Interviewer: One arginine on a target loop meets both acidic and neutral side chains of this nanobody. The target is a transmembrane protein from Alphaproteobacteria, possibly just one domain of it.

Target: MAAASSGQTTAQAVHAFWFEEATPEQWFVRDRAFDRAISERFGAAHQAACEARLDDWQATARGALALILLLDQFSRNIYRDDARAFAQDVLALEAAKQALARSFDQHRPDREKAFFYMPFMHSENLTVQEQSVALFKANQPASDNLRYAIEHHEIIAQFGRFPHRNQVLGRPSTPEEIAFLDAGGFNP

Starting nanobody: EVQLLESGGGLVQPGGSLRLSCAASGRLSRFGTLAWFRQAPGKERELVSEIPGGGSTYYADSVKGRFTISRDNSKNTLYLQMNSLKPEDTAVYYCNAARNYFSDSYDYWGQGTLVTVSS

Modelled complex:
């Protein structure tokens, strides 16, 4: 089932790690040991995803989701406080769009559905942010995730980018962005 | 909103001790990850130690055994006990609060408190 030698990671191993081995709480807490475990165990698969060498995972809903997890979620765990956390967001969004075009999200549990939609919420493009809100409204209307999608949309509508990323990305903040951050910014 | 206020910095001789405090408020103060970073003159800011709400503490190798991070959740206060201080510990020390939302991290920073270790 899981790869014995870590020489080749499977889509099922990524999916099982995130949804069965990890607790949901671990998705919401910055924890260096958790991040290190992801880097050590899945770093090679992450690199392969970044190099577009795992496109065959997109043949199934679980595999497509595992690819999205590598590009969108594990990038952030592996590259905490580093611009590279965001470097794969475009590829993650492309993978998410392809998965949705095939309705791979529609029969998955709500907790899995959210991860198909996260790449849309992570985009600094306003049109993509509108798609994010629409996806959460249609598929998870009672969830806190809809409220957070609306908040992300409003930030992009106001600034054209996420001010909380400016420091890591080396982007000077405008006076308006500084005021936003000083007032607390986005605070899930 | 999260608001972070550091105190306890100052001038101390090598081998001495200081205790830094950071008063945290807002939603992250009870359940978020709190950390100390430092920035020495001319250098990049570096992580010194962090303490998640429910996870394991972390210490940079340069401070292990000398520094102890702790938090008092009832007061939303983070502490850094610094013992056996060395001139290399001279830096501005920053309090940091972090919370993830599906792996994406959101950070808040205090204004910093200066620690000078000099004979």
């Amino acid at each position: 089932m899981a790869a014995a030698s870590s020489g080749q990671t499977t889509a099922q191993a990524v999916h099982a790690f995130w949804f069965e081995e990890a607790t949901p709480e671990q998705w919401f807490v910055r924890d260096r040991a958790f991040d290190r475990a992801i880097s050590e165990r899945f770093g090679a698969a992450h690199q392969a995803a970044c190099e577009a060498r795992l496109d065959d995972w997109q043949a199934t809903a679980r595999g497509a989701l595992a690819l999205i997890l590598l590009l969108d979620q594990f990038s952030r765990n592996i590259y905490r406080d580093d611009a590279r956390a965001f470097a794969q967001d475009v590829l993650a969004l492309e993978a998410a769009k392809q998965a949705l075009a095939r309705s791979f999200d529609q029969h998955r549990p709500d907790r899995e559905k959210a991860f198909f939609y996260m790449p849309f919420m992570h985009s600094e493009n306003l049109t993509v942010q509108e798609q994010s809100v629409a996806l959460f409204k249609a598929n998870q209307p009672a969830s806190d995730n809809l409220r957070y999608a609306i908040e992300h949309h409003e930030i992009i509508a106001q600034f054209g980018r996420f001010p909380h990323r400016n420091q890591v990305l080396g982007r000077p903040s405008t006076p308006e962005e500084i005021a936003f951050l000083d007032a607390g910014g986005f605070n899930p | 909103e999260v608001q972070l206020l550091e105190s306890g910095g100052g001038l101390v001789q090598p081998g001495g001790s200081l205790r830094l405090s950071c008063a945290a408020s807002g939603r992250l103060s009870r359940f978020g990850t709190l950390a100390w970073f430092r920035q020495a003159p001319g250098k990049e800011r570096e992580l010194v130690s962090e303490i998640p709400g429910g996870g394991s503490t972390y210490y940079a190798d340069s401070v292990k055994g000398r520094f102890t991070i702790s938090r008092d959740n009832s007061k939303n206060t983070l502490y850094l006990q610094m013992n056996s201080l060395k001139p290399e510990d001279t830096a501005v020390y920053y309090c940091n609060a972090a919370r993830n939302y599906f792996s994406d991290s959101y950070d808040y920073w205090g204004q910093g408190t200066l620690v000078t270790v000099s004979s």

Numbering runs sequentially along each chain, with no antibody scheme. How does the nanobody sit?

Designer: That arginine is the target's Arg30, which forms salt bridges with the binder's Glu50 and Asp107. Nearby, CDR3 lies against aromatic, methionine and polar side chains. All structures and binding outcomes here are predictions, with no measured affinities behind them.

Interviewer: What does Ser103→Gly/Asp104→Ser do in CDR3?

Designer: The predicted effect is negative. In the parent, our best design so far, Ser103 hydrogen-bonds to the target's Gln73 and Asn77, while Asp104 pairs with its Arg76 and Arg165. The mutant has no reliable pose. It gives up both a hydroxyl at 103 and a charge, and either could matter.

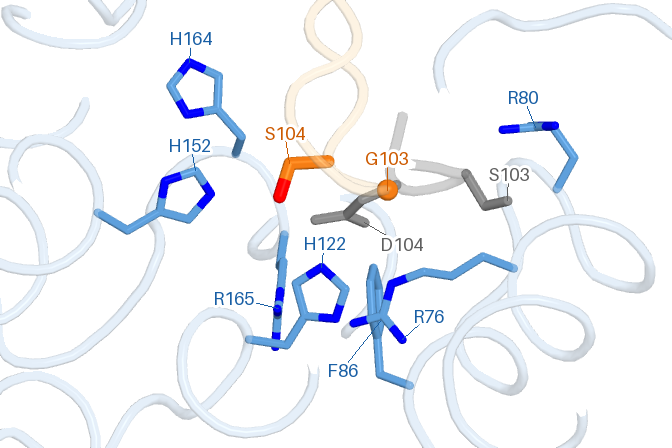
Ser103→Gly/Asp104→Ser near target Arg76, Arg80 and Arg165, with old side chains gray, new ones orange and target residues blue. Only one of the repeated predictions is pictured each time, with dashes for its possible hydrogen bonds; a bond that most other predictions lack is treated as absent in the text.

Interviewer: And Tyr101→Leu/Tyr106→Arg, in the same loop?

Designer: That mutant underperforms in silico. Tyr101 nestles among the target's Phe28, Met118, Met121 and Tyr148, and Tyr106 rests on its His164 and Phe186. They also hydrogen-bond to target Asn145 and His152, respectively. With both rings gone the placement is uncertain, and the blame cannot be divided.

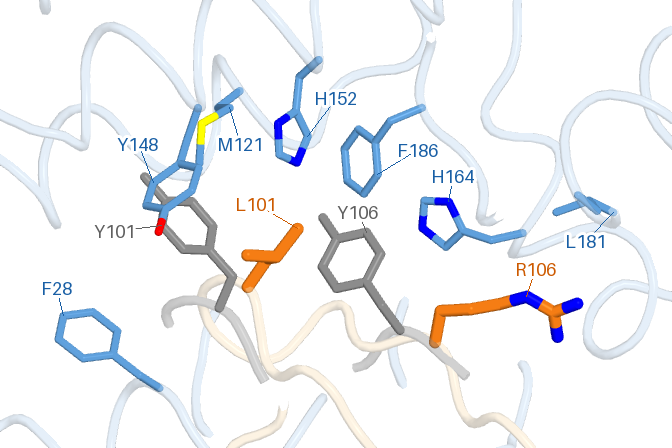
Tyr101→Leu/Tyr106→Arg among target Phe28, Tyr148, His152 and Phe186.

Interviewer: What about Ser103→Ala alone?

Designer: It is predicted to bind worse, and no dependable pose emerges. Alanine is essentially serine without the hydroxyl, so the hydrogen bonds to target Gln73 and Asn77 probably help hold CDR3 in place.

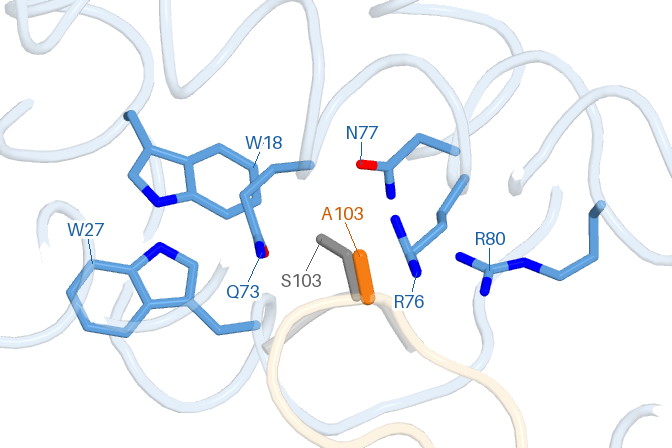
Ser103→Ala beside target Gln73, Arg76 and Asn77.

Interviewer: How does Ala98→Ser fare, earlier in CDR3?

Designer: Predicted binding is about unchanged. Alanine leans on the target's Arg30, whereas serine only grazes it. Glu50 loses its salt bridge, and the binder's Arg27 lets go of target Asn187. The contacts don't explain why this costs so little. The parent stays.

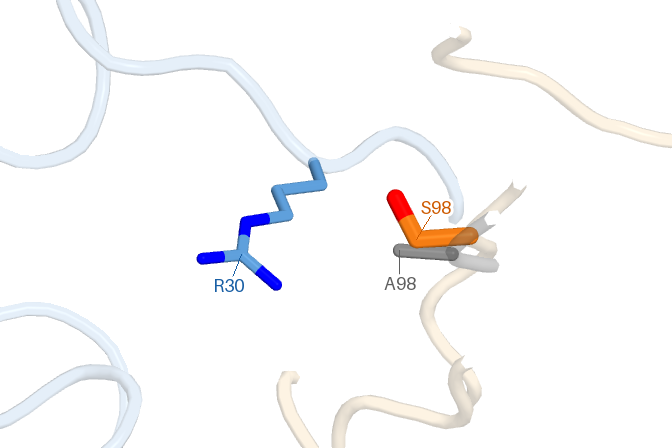
Ala98→Ser next to target Arg30.

Interviewer: What happens with Asp104→Tyr/Ser105→Ile?

Designer: This is expected to be a weaker binder, with no settled pose. Ser105 only brushes the target, but Asp104 offers a negative charge to target Arg76 and Arg165. Losing that charge is a plausible cause, as is the added bulk at either position.

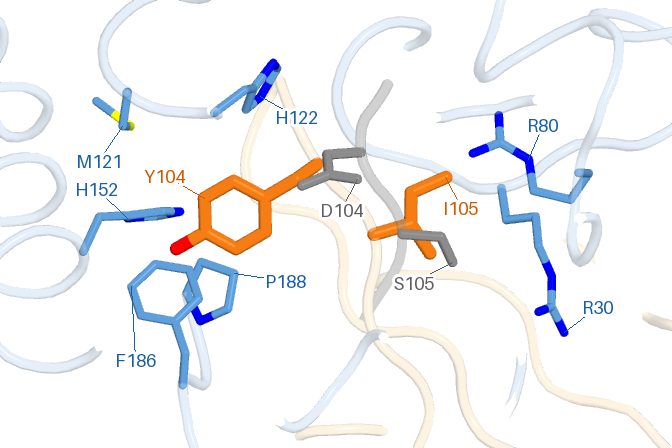
Asp104→Tyr/Ser105→Ile laid onto the parent's pose, near target Arg30, Arg80 and His152.

Interviewer: And Glu50→Gln in CDR2?

Designer: It is predicted to diminish binding, and the model cannot place it confidently. Glutamine keeps glutamate's shape but cannot form the salt bridge with target Arg30. Charge likely matters here, although Ala98→Ser loses that bridge harmlessly. Perhaps the acid also suits the neighbouring target Arg32, whose backbone it hydrogen-bonds to.

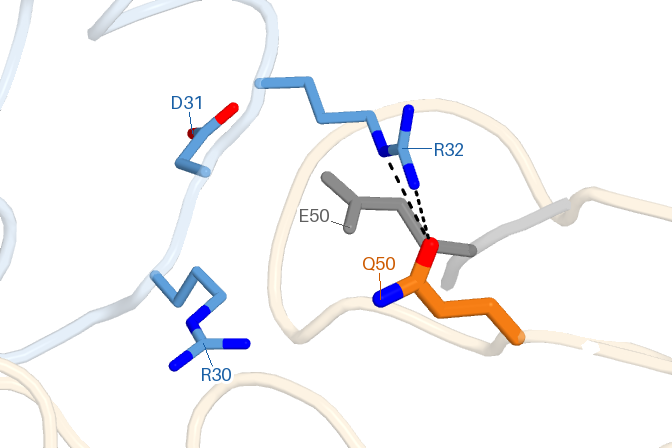
Glu50→Gln facing target Arg30, Asp31 and Arg32.

Interviewer: Back in CDR3, what does Tyr101→Met give?

Designer: A mutant that underperforms in silico and lacks a trustworthy pose. Methionine is hydrophobic, but it has neither a flat ring to set against target Phe28 and Tyr148 nor a hydroxyl for Asn145. Hydrophobicity alone seems insufficient.

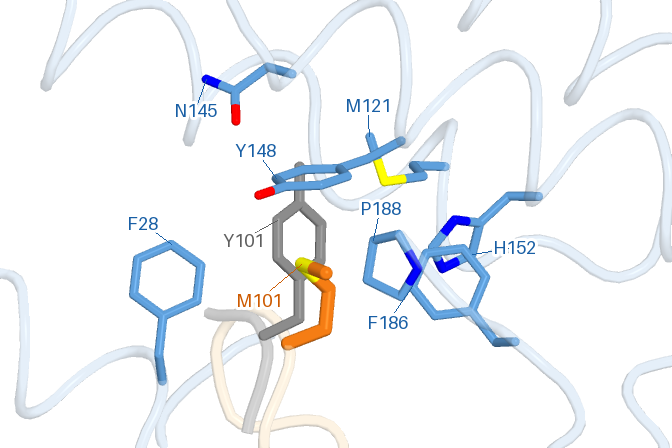
Tyr101→Met among target Phe28, Met121, Asn145 and Tyr148.

Interviewer: And Tyr101→Lys?

Designer: The predicted effect is strongly negative, again without a clear pose. Lysine also lacks the ring, and it would bring a charge among the target's methionines and aromatics. Burying that charge may explain the larger penalty.

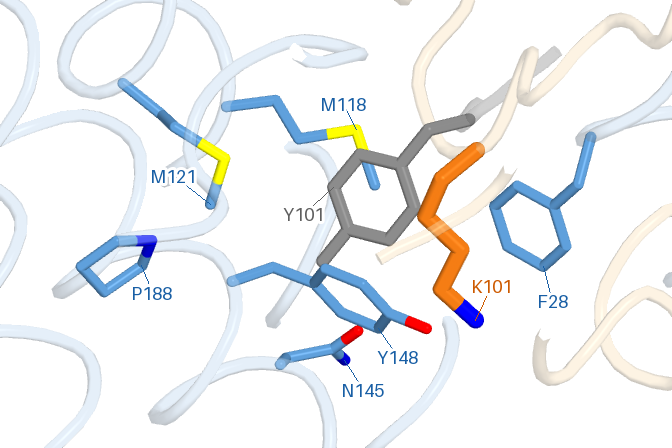
Tyr101→Lys among target Phe28, Met118, Met121 and Tyr148.

Interviewer: What does Gly53→Asn do in CDR2?

Designer: It is predicted to boost binding, and this mutant becomes the parent. Glycine has no steady contact, and asparagine just skims target Val29. The binder's Pro52 now rests on target Asp31, while its Arg27 and Arg99 lose contacts with target Asn187 and Pro188. The benefit may be indirect, through the shape of CDR2.

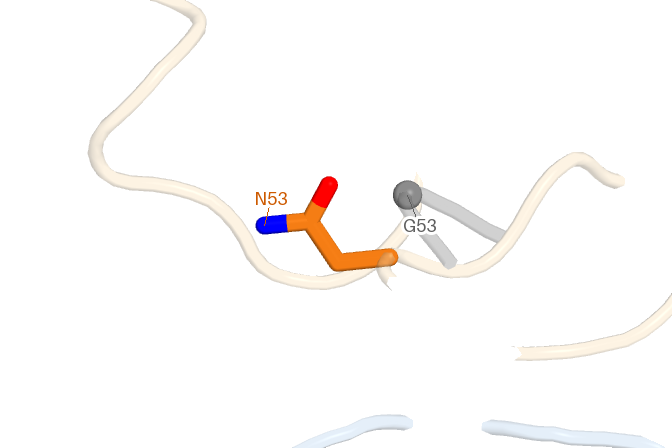
Gly53→Asn, with no target residue close enough to be drawn.

Interviewer: How about Ala35→Ile in CDR1?

Designer: It is predicted to bind worse. Alanine lightly touches target Arg30, but isoleucine makes no steady contact. The Glu50 salt bridge and the Pro52 contact disappear, as does binder Leu47's packing on target Arg32. Ser105 gains a hydrogen bond to Arg30 and Tyr108 reaches target Asn187, apparently too little compensation. The branched side chain may disturb its neighbours.

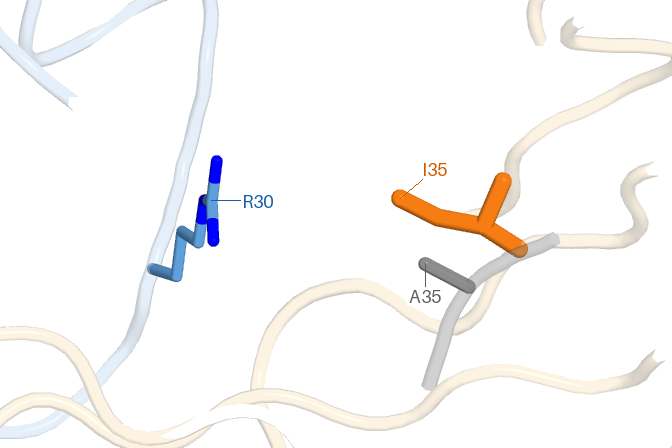
Ala35→Ile near target Arg30.

Interviewer: What about Thr33→Asp/Phe102→Leu, spanning CDR1 and CDR3?

Designer: Expect a much weaker binder, with no credible pose. Thr33 lies against target Arg30 and hydrogen-bonds to its backbone. Phe102 sits among target Trp27, Phe28, Phe115 and Met118, a patch leucine may fill poorly. Neither replacement is isolated, so either could be responsible.

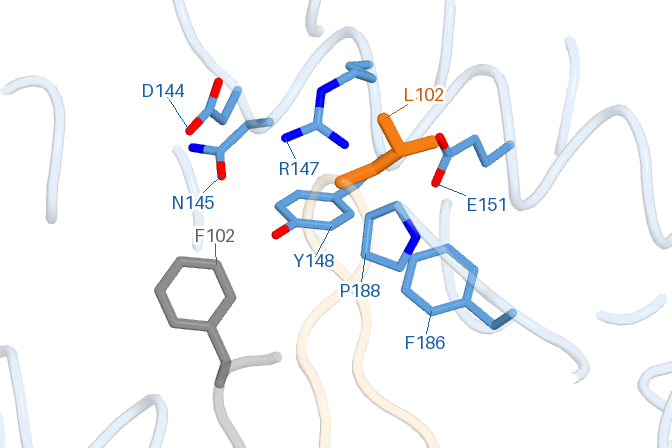
Phe102→Leu laid onto the parent's pose, near target Asn145, Tyr148 and Phe186.

Interviewer: And Tyr106→His?

Designer: It roughly ties with the parent in silico and is not carried forward. The pose shifts: histidine keeps target His164 but trades His152 and Phe186 for Gln167 and Leu181. The binder's Tyr101 and Phe102 gain packing while its Asn100 loses some. This spot appears to accept another polar ring.

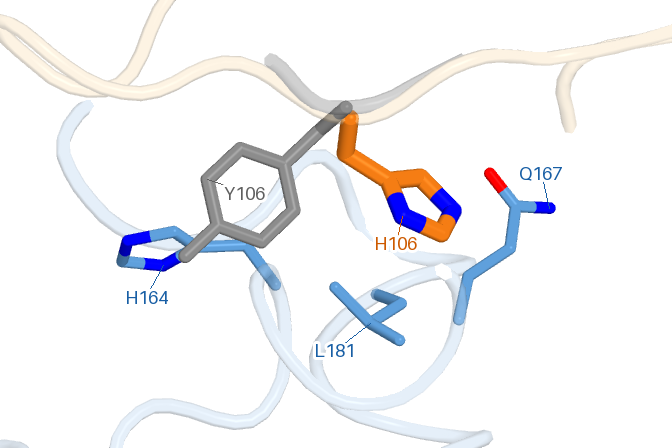
Tyr106→His near target His164, Gln167 and Leu181, with the old binder laid onto the new pose.

Interviewer: What follows from Asn53→Asp/Ser103→Tyr?

Designer: The mutant is predicted to bind far worse, and its pose is unresolved. Asn53 hardly meets the target, whereas Ser103 fits against target Gln73 and Arg76. A tyrosine ring probably crowds that spot, though the new charge at 53 could contribute.

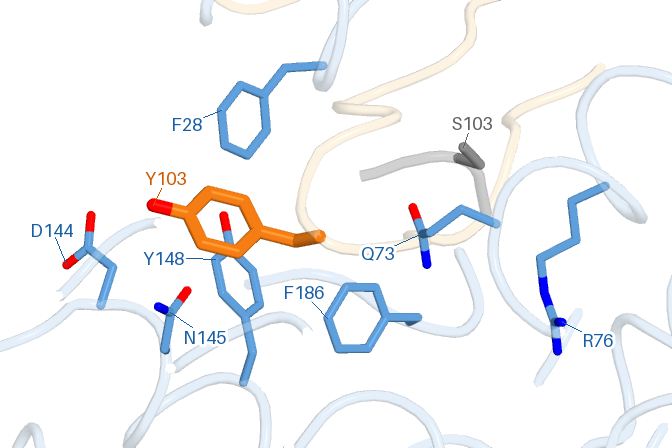
Ser103→Tyr laid onto the parent's pose, near target Phe28, Gln73 and Arg76.

Interviewer: How does Phe102→Trp do?

Designer: It outperforms the parent in silico and takes its place. In a shifted pose, tryptophan keeps target Phe28, Met118 and Asn145, leaves Trp27 and Phe115, and reaches Met121, Tyr148 and His152. The binder's Val2 and Arg99 gain hydrogen bonds to the backbone of target Asp182 and Gly184, while Asn100 loses contacts. The broad ring plausibly suits this hydrophobic surface, though the shift may contribute too.

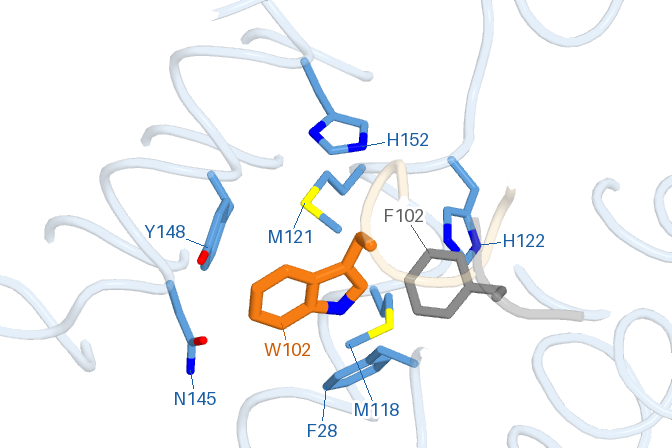
Phe102→Trp among target Phe28, Met118, Met121 and Tyr148, with the old binder laid onto the new pose.

Interviewer: And Thr57→Ile/Trp102→Tyr?

Designer: The predicted effect is positive, and both replacements are kept. Tyrosine returns to target Trp27 and Phe115, retains Phe28 and Met118, and hydrogen-bonds to Asn145. The binder's Arg45 gains a salt bridge with target Asp81 and Asn100 settles back on Phe28, while Val2 loses its bond. Position 57 in CDR2 makes no steady contact before or after, so tyrosine is the likelier cause, but nothing isolates it.

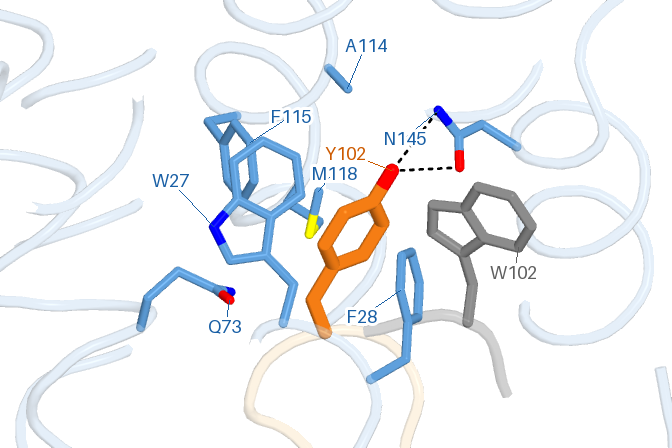
Trp102→Tyr among target Trp27, Phe28, Phe115 and Asn145, with the old binder laid onto the new pose.

Interviewer: What about Tyr58→Arg/Asn100→Arg?

Designer: That is predicted to diminish binding sharply, leaving no convincing pose. In CDR2, Tyr58 lies on target Arg32, and in CDR3, Asn100 tucks against target Phe28, Val29 and Arg30. Both replacements put positive charge beside an arginine, so repulsion is a reasonable guess.

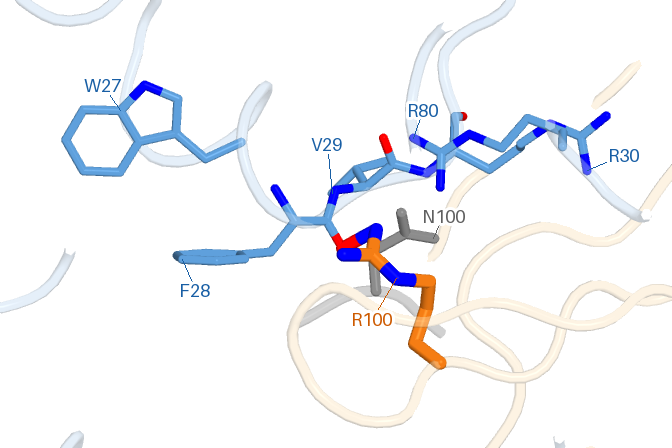
Asn100→Arg beside target Phe28, Val29, Arg30 and Arg80.

Interviewer: Which design comes out best overall?

Designer: The one carrying Gly53→Asn/Thr57→Ile/Phe102→Tyr. It is predicted to bind far better than the starting nanobody, and its interface is modelled with confidence.

Final nanobody: EVQLLESGGGLVQPGGSLRLSCAASGRLSRFGTLAWFRQAPGKERELVSEIPNGGSIYYADSVKGRFTISRDNSKNTLYLQMNSLKPEDTAVYYCNAARNYYSDSYDYWGQGTLVTVSS

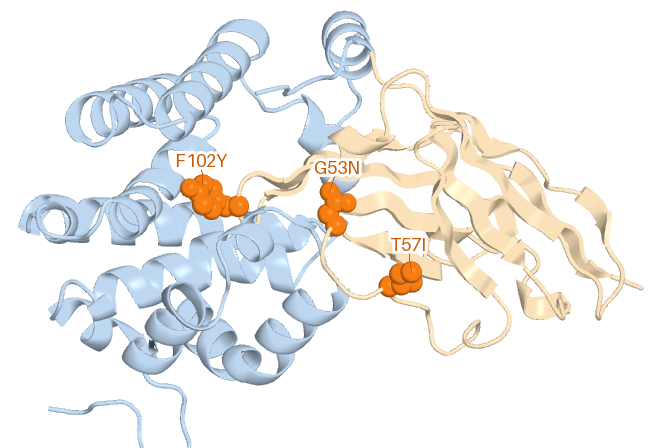
The final complex, with the target pale blue, the binder pale orange and side chains that differ from the start as orange spheres.

Interviewer: So what does this target want from a binder?

Designer: The predictions favor aromatic rings at binder positions 101 and 102, against the target's aromatics and methionines, with tyrosines able to hydrogen-bond to Asn145. They favor a small hydroxyl at 103 for target Gln73 and Asn77, and a polar ring at 106 against His164. Acids suit the target's arginines: Glu50 and Asp107 for Arg30, and probably Asp104 for Arg76. At the edge, asparagine is preferred to glycine at 53.

They disfavor methionine or lysine at 101, removing the hydroxyl at 103, neutralizing Glu50 and putting isoleucine at 35. On evidence from paired replacements only, they also argue against bulk at 103 and positive charge beside the target's Arg30 and Arg32.